# Nanobody variants against a Glycomyces tetratricopeptide repeat protein

Target sequence: MRYENITDDQIAAFIDSDARPRQIPEETRRLRDAEEMLALKDPLGALQFLAPLLRDHPDHPDVMLVAARAYFKSAQLNRALELTEKMVEANPADFYARLLLGRTLQRMGRAEEARGHLRMVNEIAE

Starting nanobody (VHH): EVQLVESGGGLVQPGGSLRLSCAASGFSINVYAMSWVRQAPGKGLEWIGRIDNDGSTNYNPSLESLVTISRDNSKNTLYLQMNSLRAEDTATYYCARELLLFSNSYGIFMYWGQGTTVTVSS

Modelled complex:
Amino acid sequence: MRYENITDDQIAAFIDSDARPRQIPEETRRLRDAEEMLALKDPLGALQFLAPLLRDHPDHPDVMLVAARAYFKSAQLNRALELTEKMVEANPADFYARLLLGRTLQRMGRAEEARGHLRMVNEIAE
Amino acid sequence: EVQLVESGGGLVQPGGSLRLSCAASGFSINVYAMSWVRQAPGKGLEWIGRIDNDGSTNYNPSLESLVTISRDNSKNTLYLQMNSLRAEDTATYYCARELLLFSNSYGIFMYWGQGTTVTVSS
Repeated sequence: MRYENITDDQIAAFIDSDARPRQIPEETRRLRDAEEMLALKDPLGALQFLAPLLRDHPDHPDVMLVAARAYFKSAQLNRALELTEKMVEANPADFYARLLLGRTLQRMGRAEEARGHLRMVNEIAE
Repeated sequence: EVQLVESGGGLVQPGGSLRLSCAASGFSINVYAMSWVRQAPGKGLEWIGRIDNDGSTNYNPSLESLVTISRDNSKNTLYLQMNSLRAEDTATYYCARELLLFSNSYGIFMYWGQGTTVTVSS
């Protein structure tokens, strides 16, 4: 089982023993829903959930990662490239973002550029 | 597909040491805060500690002298080193990826491994 449904109470008890459960933030619910849409092979549905997050939290690492995957899976390759370049610039050691960047370049027919990125990630990437 | 897979559990003698591994895929572990959590039989969940994206660690004060969290970014793998193990350390051990907070609310673990079981018994 890849994901466990744990209660908000259990999460709060782990991170901050003084905290008691609140509503899961709307942003977190949207991100979960976007991930579920990707698992159901509906990347456009994922982007609908992501739209407010991309507007309000454009630099949030979780938002960028899920959105880049959704753009890649929906063949919006210029947008996937823009996000993956931004992610790699923010953290040059982000091998997963660099893998996605390289694969995006491949699908765009830019094989020489892709080769440089993919060579850097050959030990870790999936 | 984000996945977390723990390994390295097993039977150890009291006083022994053990290193657990958590192999991550679908994301880079150096971008997110990662935690170890355990659950002893019949007990609730207990937070062990975390390593932040910058490599800083924070531990449950009751366990701080017994555990060390580290990572190998080139292998995308998180580690938990445990020393001087006691029977009370018998538990299933999980790694978890912390979702970065959007607000001043509390942290949320969105992804968990399936756990690896450690039994400390003579």

The site on this tetratricopeptide repeat protein was largely helical. The binder's CDR1 lay against target D62 and D94–Y96, while CDR3 spanned a surface including target F14, E27, L31, E35 and H60–V63. Residues are numbered sequentially along each chain, rather than by an antibody scheme.

All structures were predicted, and all effects on binding were computed from them, not measured. Each design was made from, and compared with, the best so far, called the incumbent.

## 1. Y32→F

Y32→F in CDR1 was predicted to bind far more tightly and became the incumbent. Tyrosine had rested against target D62, whereas phenylalanine also reached P61 and L65. Removing the hydroxyl probably suited the ring to these nonpolar neighbours. Binder I108 also gained contact with target I6.

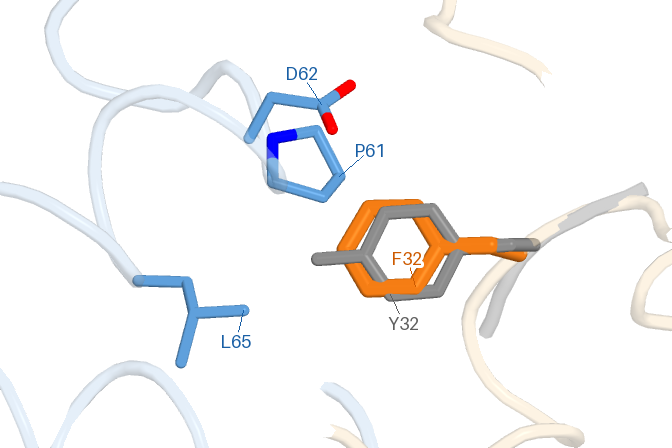
Y32→F beside target P61, D62 and L65, with the old side chain gray, the new one orange and target residues blue. Throughout, dashed lines are the polar contacts of just the one model drawn; the text goes by what most predictions agree on, which may be fewer bonds.

## 2. S28→M + A33→S + F102→H

S28→M + A33→S + F102→H scored far below the incumbent. Binder S28 had hydrogen-bonded to target D94 and the backbone of F95 and Y96. Binder A33 had grazed target N5, and binder F102 had lain among target E27, L31, H57, H60 and V63. The new complex could not be modelled reliably, and this design alone could not separate the mutations' effects.

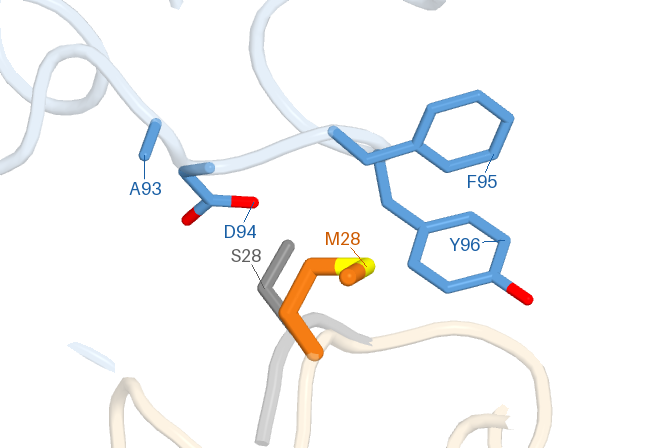
S28→M with target A93, D94, F95 and Y96.

## 3. A33→Y + F102→L + I108→M

The predicted effect of A33→Y + F102→L + I108→M was strongly negative. In CDR3, L102 kept target E27, H57 and H60 and added a backbone hydrogen bond to H57, but lost L31 and V63. Binder M108 met target I11 instead of I6 and F14, and binder Y33 found no stable partner. Reduced nonpolar packing may have contributed.

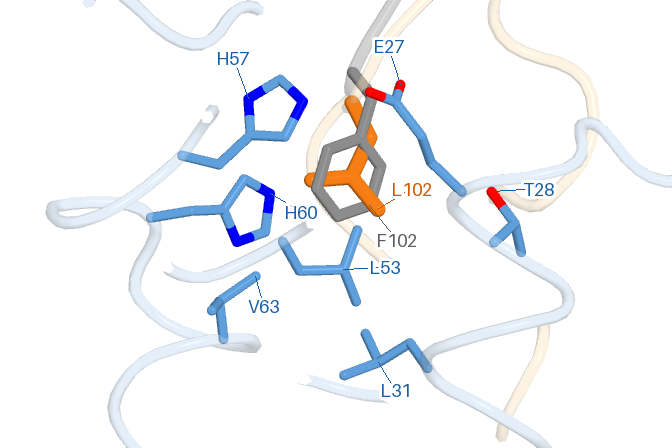
F102→L among target E27, L31, H57, H60 and V63.

## 4. S28→N

S28→N in CDR1 was expected to reduce affinity greatly. No dependable binding arrangement emerged, so the new contacts were unknown. Although asparagine is also polar, it may be too large to reproduce serine's hydrogen bonds to target D94 and the adjoining backbone.

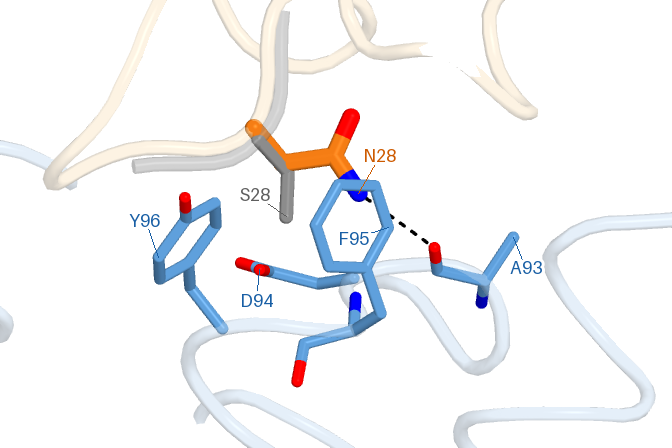
S28→N next to target A93–Y96.

## 5. N58→L + F102→M + Y106→A

N58→L + F102→M + Y106→A was far inferior by the score. Besides removing the well-packed ring of binder F102, it replaced two peripheral residues: CDR2 N58, near target D8, and CDR3 Y106, near target Q23, P25 and T28. The binder's placement was too uncertain to reveal a cause.

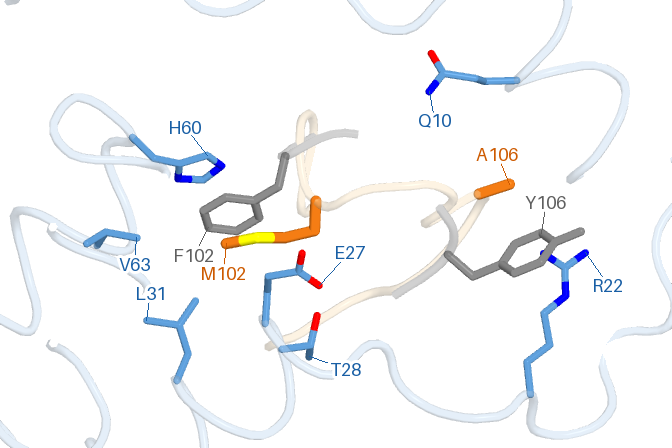
F102→M + Y106→A with target residues including E27, T28, L31 and H60.

## 6. F32→L

With F32→L, the binder was predicted to bind much more weakly. Phenylalanine had covered target P61, D62 and L65, but the leucine variant could not be positioned with confidence. Hydrophobicity alone was apparently insufficient, suggesting that this patch favored a broad, flat ring.

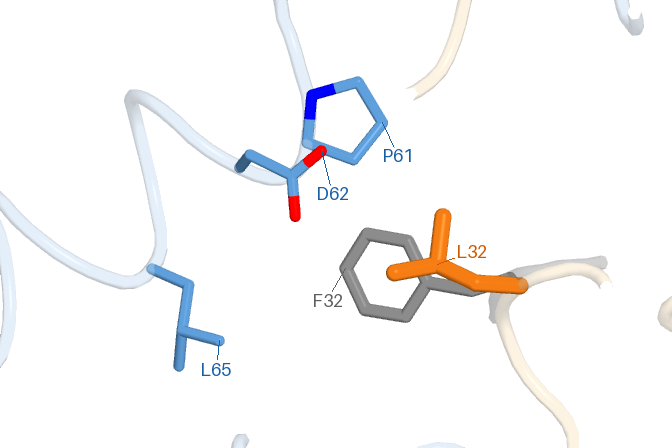
F32→L beside target P61, D62 and L65.

## 7. L100→Q + Y106→P + G107→I

L100→Q + Y106→P + G107→I, all in CDR3, scored above the incumbent and was carried forward. Binder Q100 kept a backbone hydrogen bond to target H60 but lost the one to D62, along with leucine's packing against Y3, N5, H60 and P61. Binder P106 had no consistent contact, and I107 only brushed target I11.

The binder shifted, bringing its L101 against target E27 and H60, while its F102 left target L31, H60 and V63. These contacts did not readily explain the gain. Adding proline and replacing glycine may have restrained the loop in a useful shape.

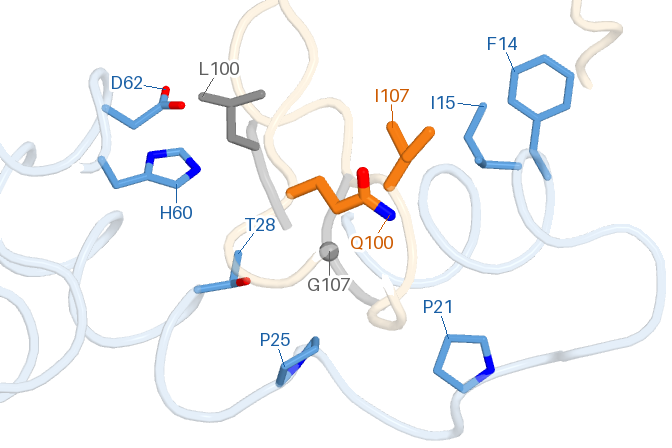
L100→Q + G107→I with target residues including F14, T28, H60 and D62.

## 8. F32→D + F102→Q + I107→V

F32→D + F102→Q + I107→V had a large negative predicted effect. Binder D32 replaced the ring's packing with a negative charge close to target D62. Binder Q102 still touched target H57, and V107 had no persistent partner. Charge repulsion and loss of the ring were plausible causes, although no mutation was isolated.

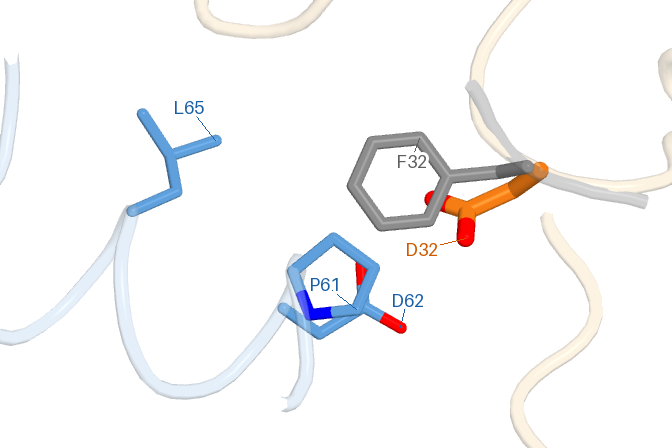
F32→D near target P61, D62 and L65.

## 9. I107→G

The reversion I107→G was inferior by the score. Isoleucine had only skimmed target I11, and glycine likewise skimmed F14 and I15. The decline came even though binder F102 regained target H60 and V63, while binder L101 lost target E27. Isoleucine thus appeared useful, perhaps through loop shape more than direct contact.

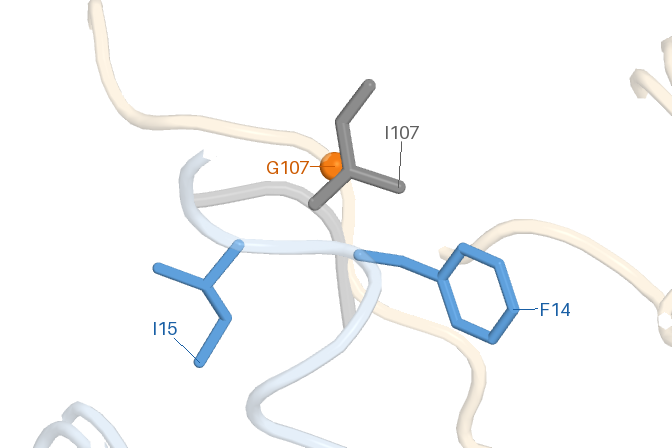
I107→G with target F14 and I15.

## 10. F27→I

F27→I in CDR1 was predicted to bind far more weakly. Both side chains made only marginal contact with target L65, F95 and Y96, so direct contacts did not explain the result. The binder moved on the target, possibly because the phenylalanine had supported the conformation of CDR1.

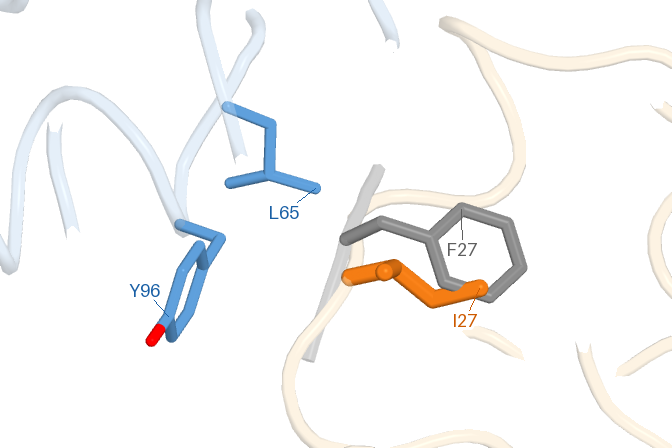
F27→I near target L65 and Y96.

## 11. S28→M

On its own, S28→M scored far below the incumbent. Methionine lay against target D94, F95 and Y96 but formed none of serine's hydrogen bonds. The binder shifted, and its framework N76 lost target F95. Together with the asparagine variant, this suggested a need for a small hydroxyl side chain that extra bulk could not replace.

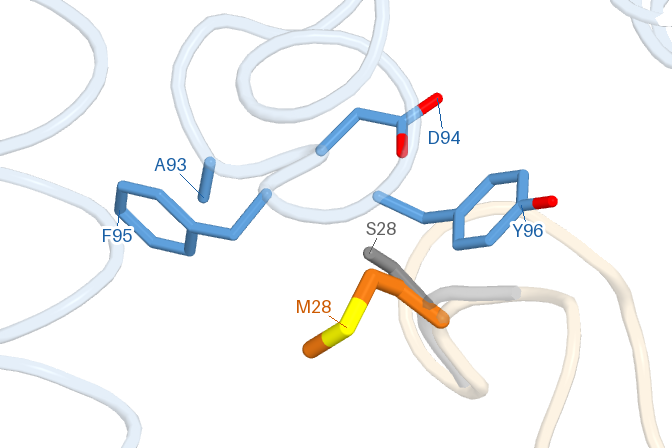
S28→M alongside target A93–Y96.

## 12. Y111→R

Y111→R in CDR3 was expected to reduce affinity. Tyrosine had hydrogen-bonded to target E35 and rested against both E35 and Y3. In the shifted complex, binder R111 and R97 each formed a salt bridge with target E35. Charge pairing, which carries a desolvation cost, apparently did not make up for the ring's packing and hydrogen bond.

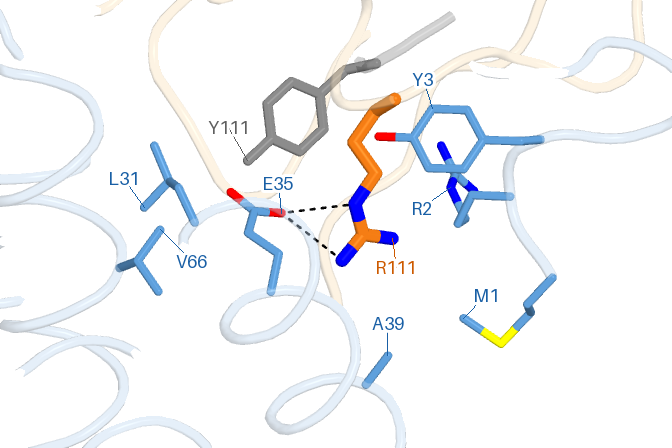
Y111→R with target residues including R2, Y3, L31 and E35.

## 13. N30→I

N30→I in CDR1 scored about level with the incumbent and was not retained. Asparagine had hydrogen-bonded through its backbone to target N91, and also to the backbone of target A93. Isoleucine leaned on the same residues as the binder shifted, suggesting an even trade of polar contact for packing.

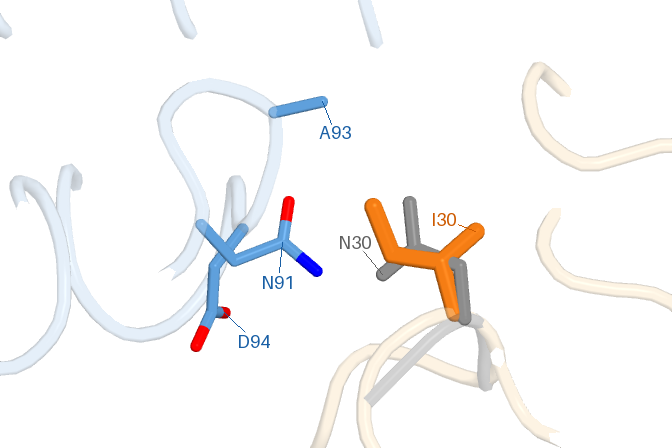
N30→I beside target N91, A93 and D94.

## 14. F32→R

The predicted effect of F32→R was strongly negative. Arginine formed a salt bridge with target D62 and a hydrogen bond to the P61 backbone, but contact with L65 was lost and the binder moved. Even a complementary charge seemed a poor substitute for a nonpolar ring spanning this patch.

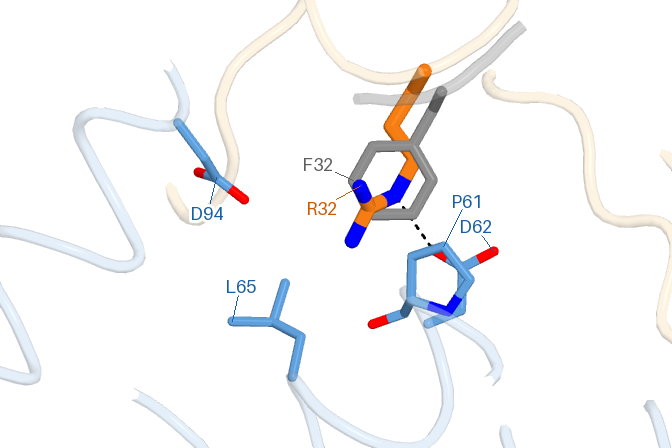
F32→R with target P61, D62, L65 and D94.

## 15. F102→H

F102→H alone was predicted to bind more tightly and became the incumbent. Histidine kept the contact with target H57 and added a hydrogen bond to E27, so a polar ring probably suited this acidic neighbourhood. As the complex adjusted, binder L45, P106 and I107 met target I15, Q10 and I6, respectively.

The same mutation had appeared in design 2, on an earlier incumbent, where the accompanying S28→M may have masked any benefit.

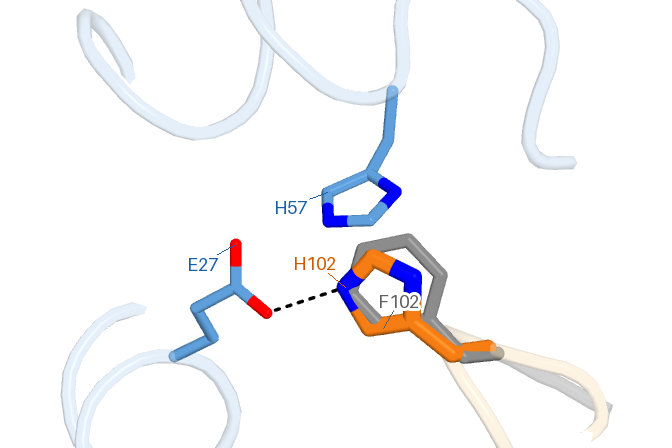
F102→H next to target E27 and H57.

## 16. F109→V

F109→V in CDR3 left predicted binding essentially unchanged, and the incumbent stood. Phenylalanine had contacted target I6, I11 and F14, whereas valine scarcely reached F14. The binder shifted, and its W112 lost target F14 and I15. The contacts did not explain why these losses were tolerated.

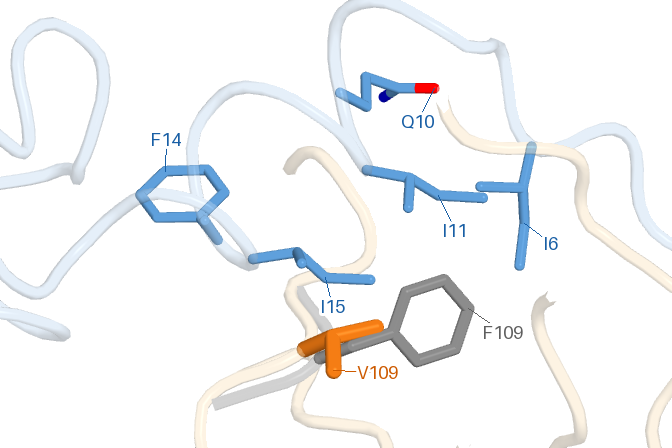
F109→V among target I6, Q10, I11, F14 and I15.

## 17. R50→S

R50→S in CDR2 was neutral by the score and was not adopted. Arginine had placed a positive charge near target R2, while serine touched and hydrogen-bonded to target Y3. Binder E98 gained a salt bridge with target R2, but binder W112 lost its hydrogen bond to the target F14 backbone. Gains and losses may have cancelled.

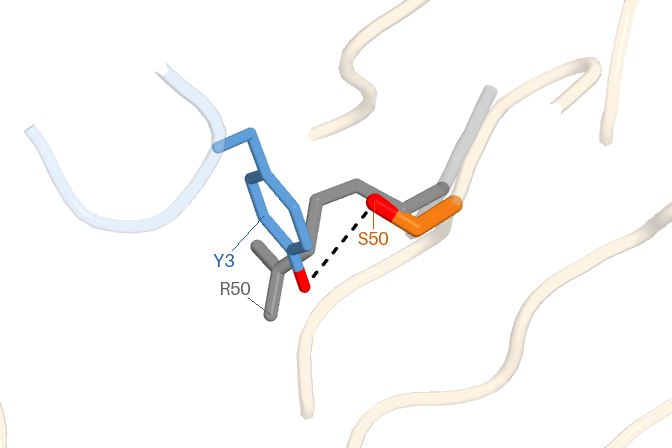
R50→S beside target Y3.

## 18. F27→H + V31→Y + N58→V

F27→H + V31→Y + N58→V was expected to reduce affinity sharply. Binder V31 had sat against target P61 and D94, binder N58 against target M1, and binder F27 at the interface's edge. No trustworthy complex was obtained. Loss of F27 was a candidate cause, given design 10, but the other mutations could not be excluded.

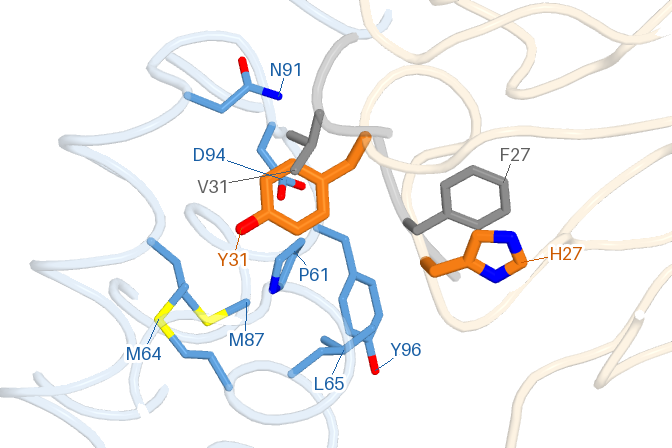
F27→H + V31→Y with target residues including P61, L65, D94 and Y96.

## The best design and what the predictions favored

Design 15 was best overall and scored far above the start. It carried Y32→F + L100→Q + F102→H + Y106→P + G107→I, and its interface was predicted with confidence.

Final sequence: EVQLVESGGGLVQPGGSLRLSCAASGFSINVFAMSWVRQAPGKGLEWIGRIDNDGSTNYNPSLESLVTISRDNSKNTLYLQMNSLRAEDTATYYCARELQLHSNSPIIFMYWGQGTTVTVSS

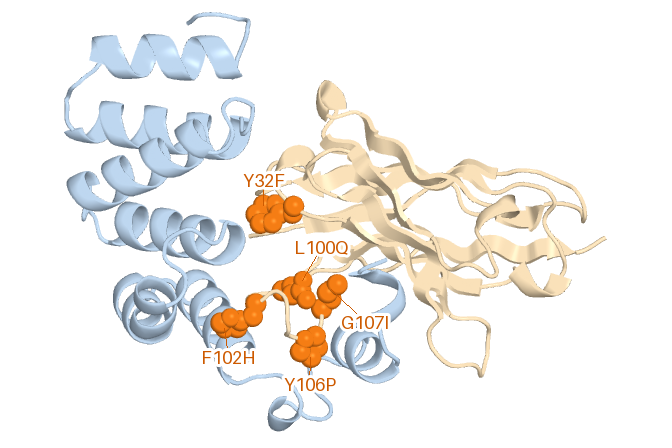
The final complex, with the target pale blue, the binder pale orange and side chains differing from the start as orange spheres.

The predictions were most demanding in the binder's CDR1. They favored a small hydrogen-bonding serine at 28 against target D94–Y96, a nonpolar aromatic ring at 32 across target P61, D62 and L65, and retention of binder F27. In CDR3 they favored histidine at 102 beside target E27 and H57, tyrosine at 111 against target E35, and isoleucine over glycine at 107. Binder R97 paired with target D62, and binder L99 and M110 covered target L31, although these positions were never varied.

Binder positions 30, 50 and 109 tolerated the substitutions tried. The changes to avoid, by these predictions, were larger side chains at 28, aliphatic replacements for the rings at 27 and 32, and charged replacements for those at 32 and 111, even where an acidic target residue offered a salt bridge.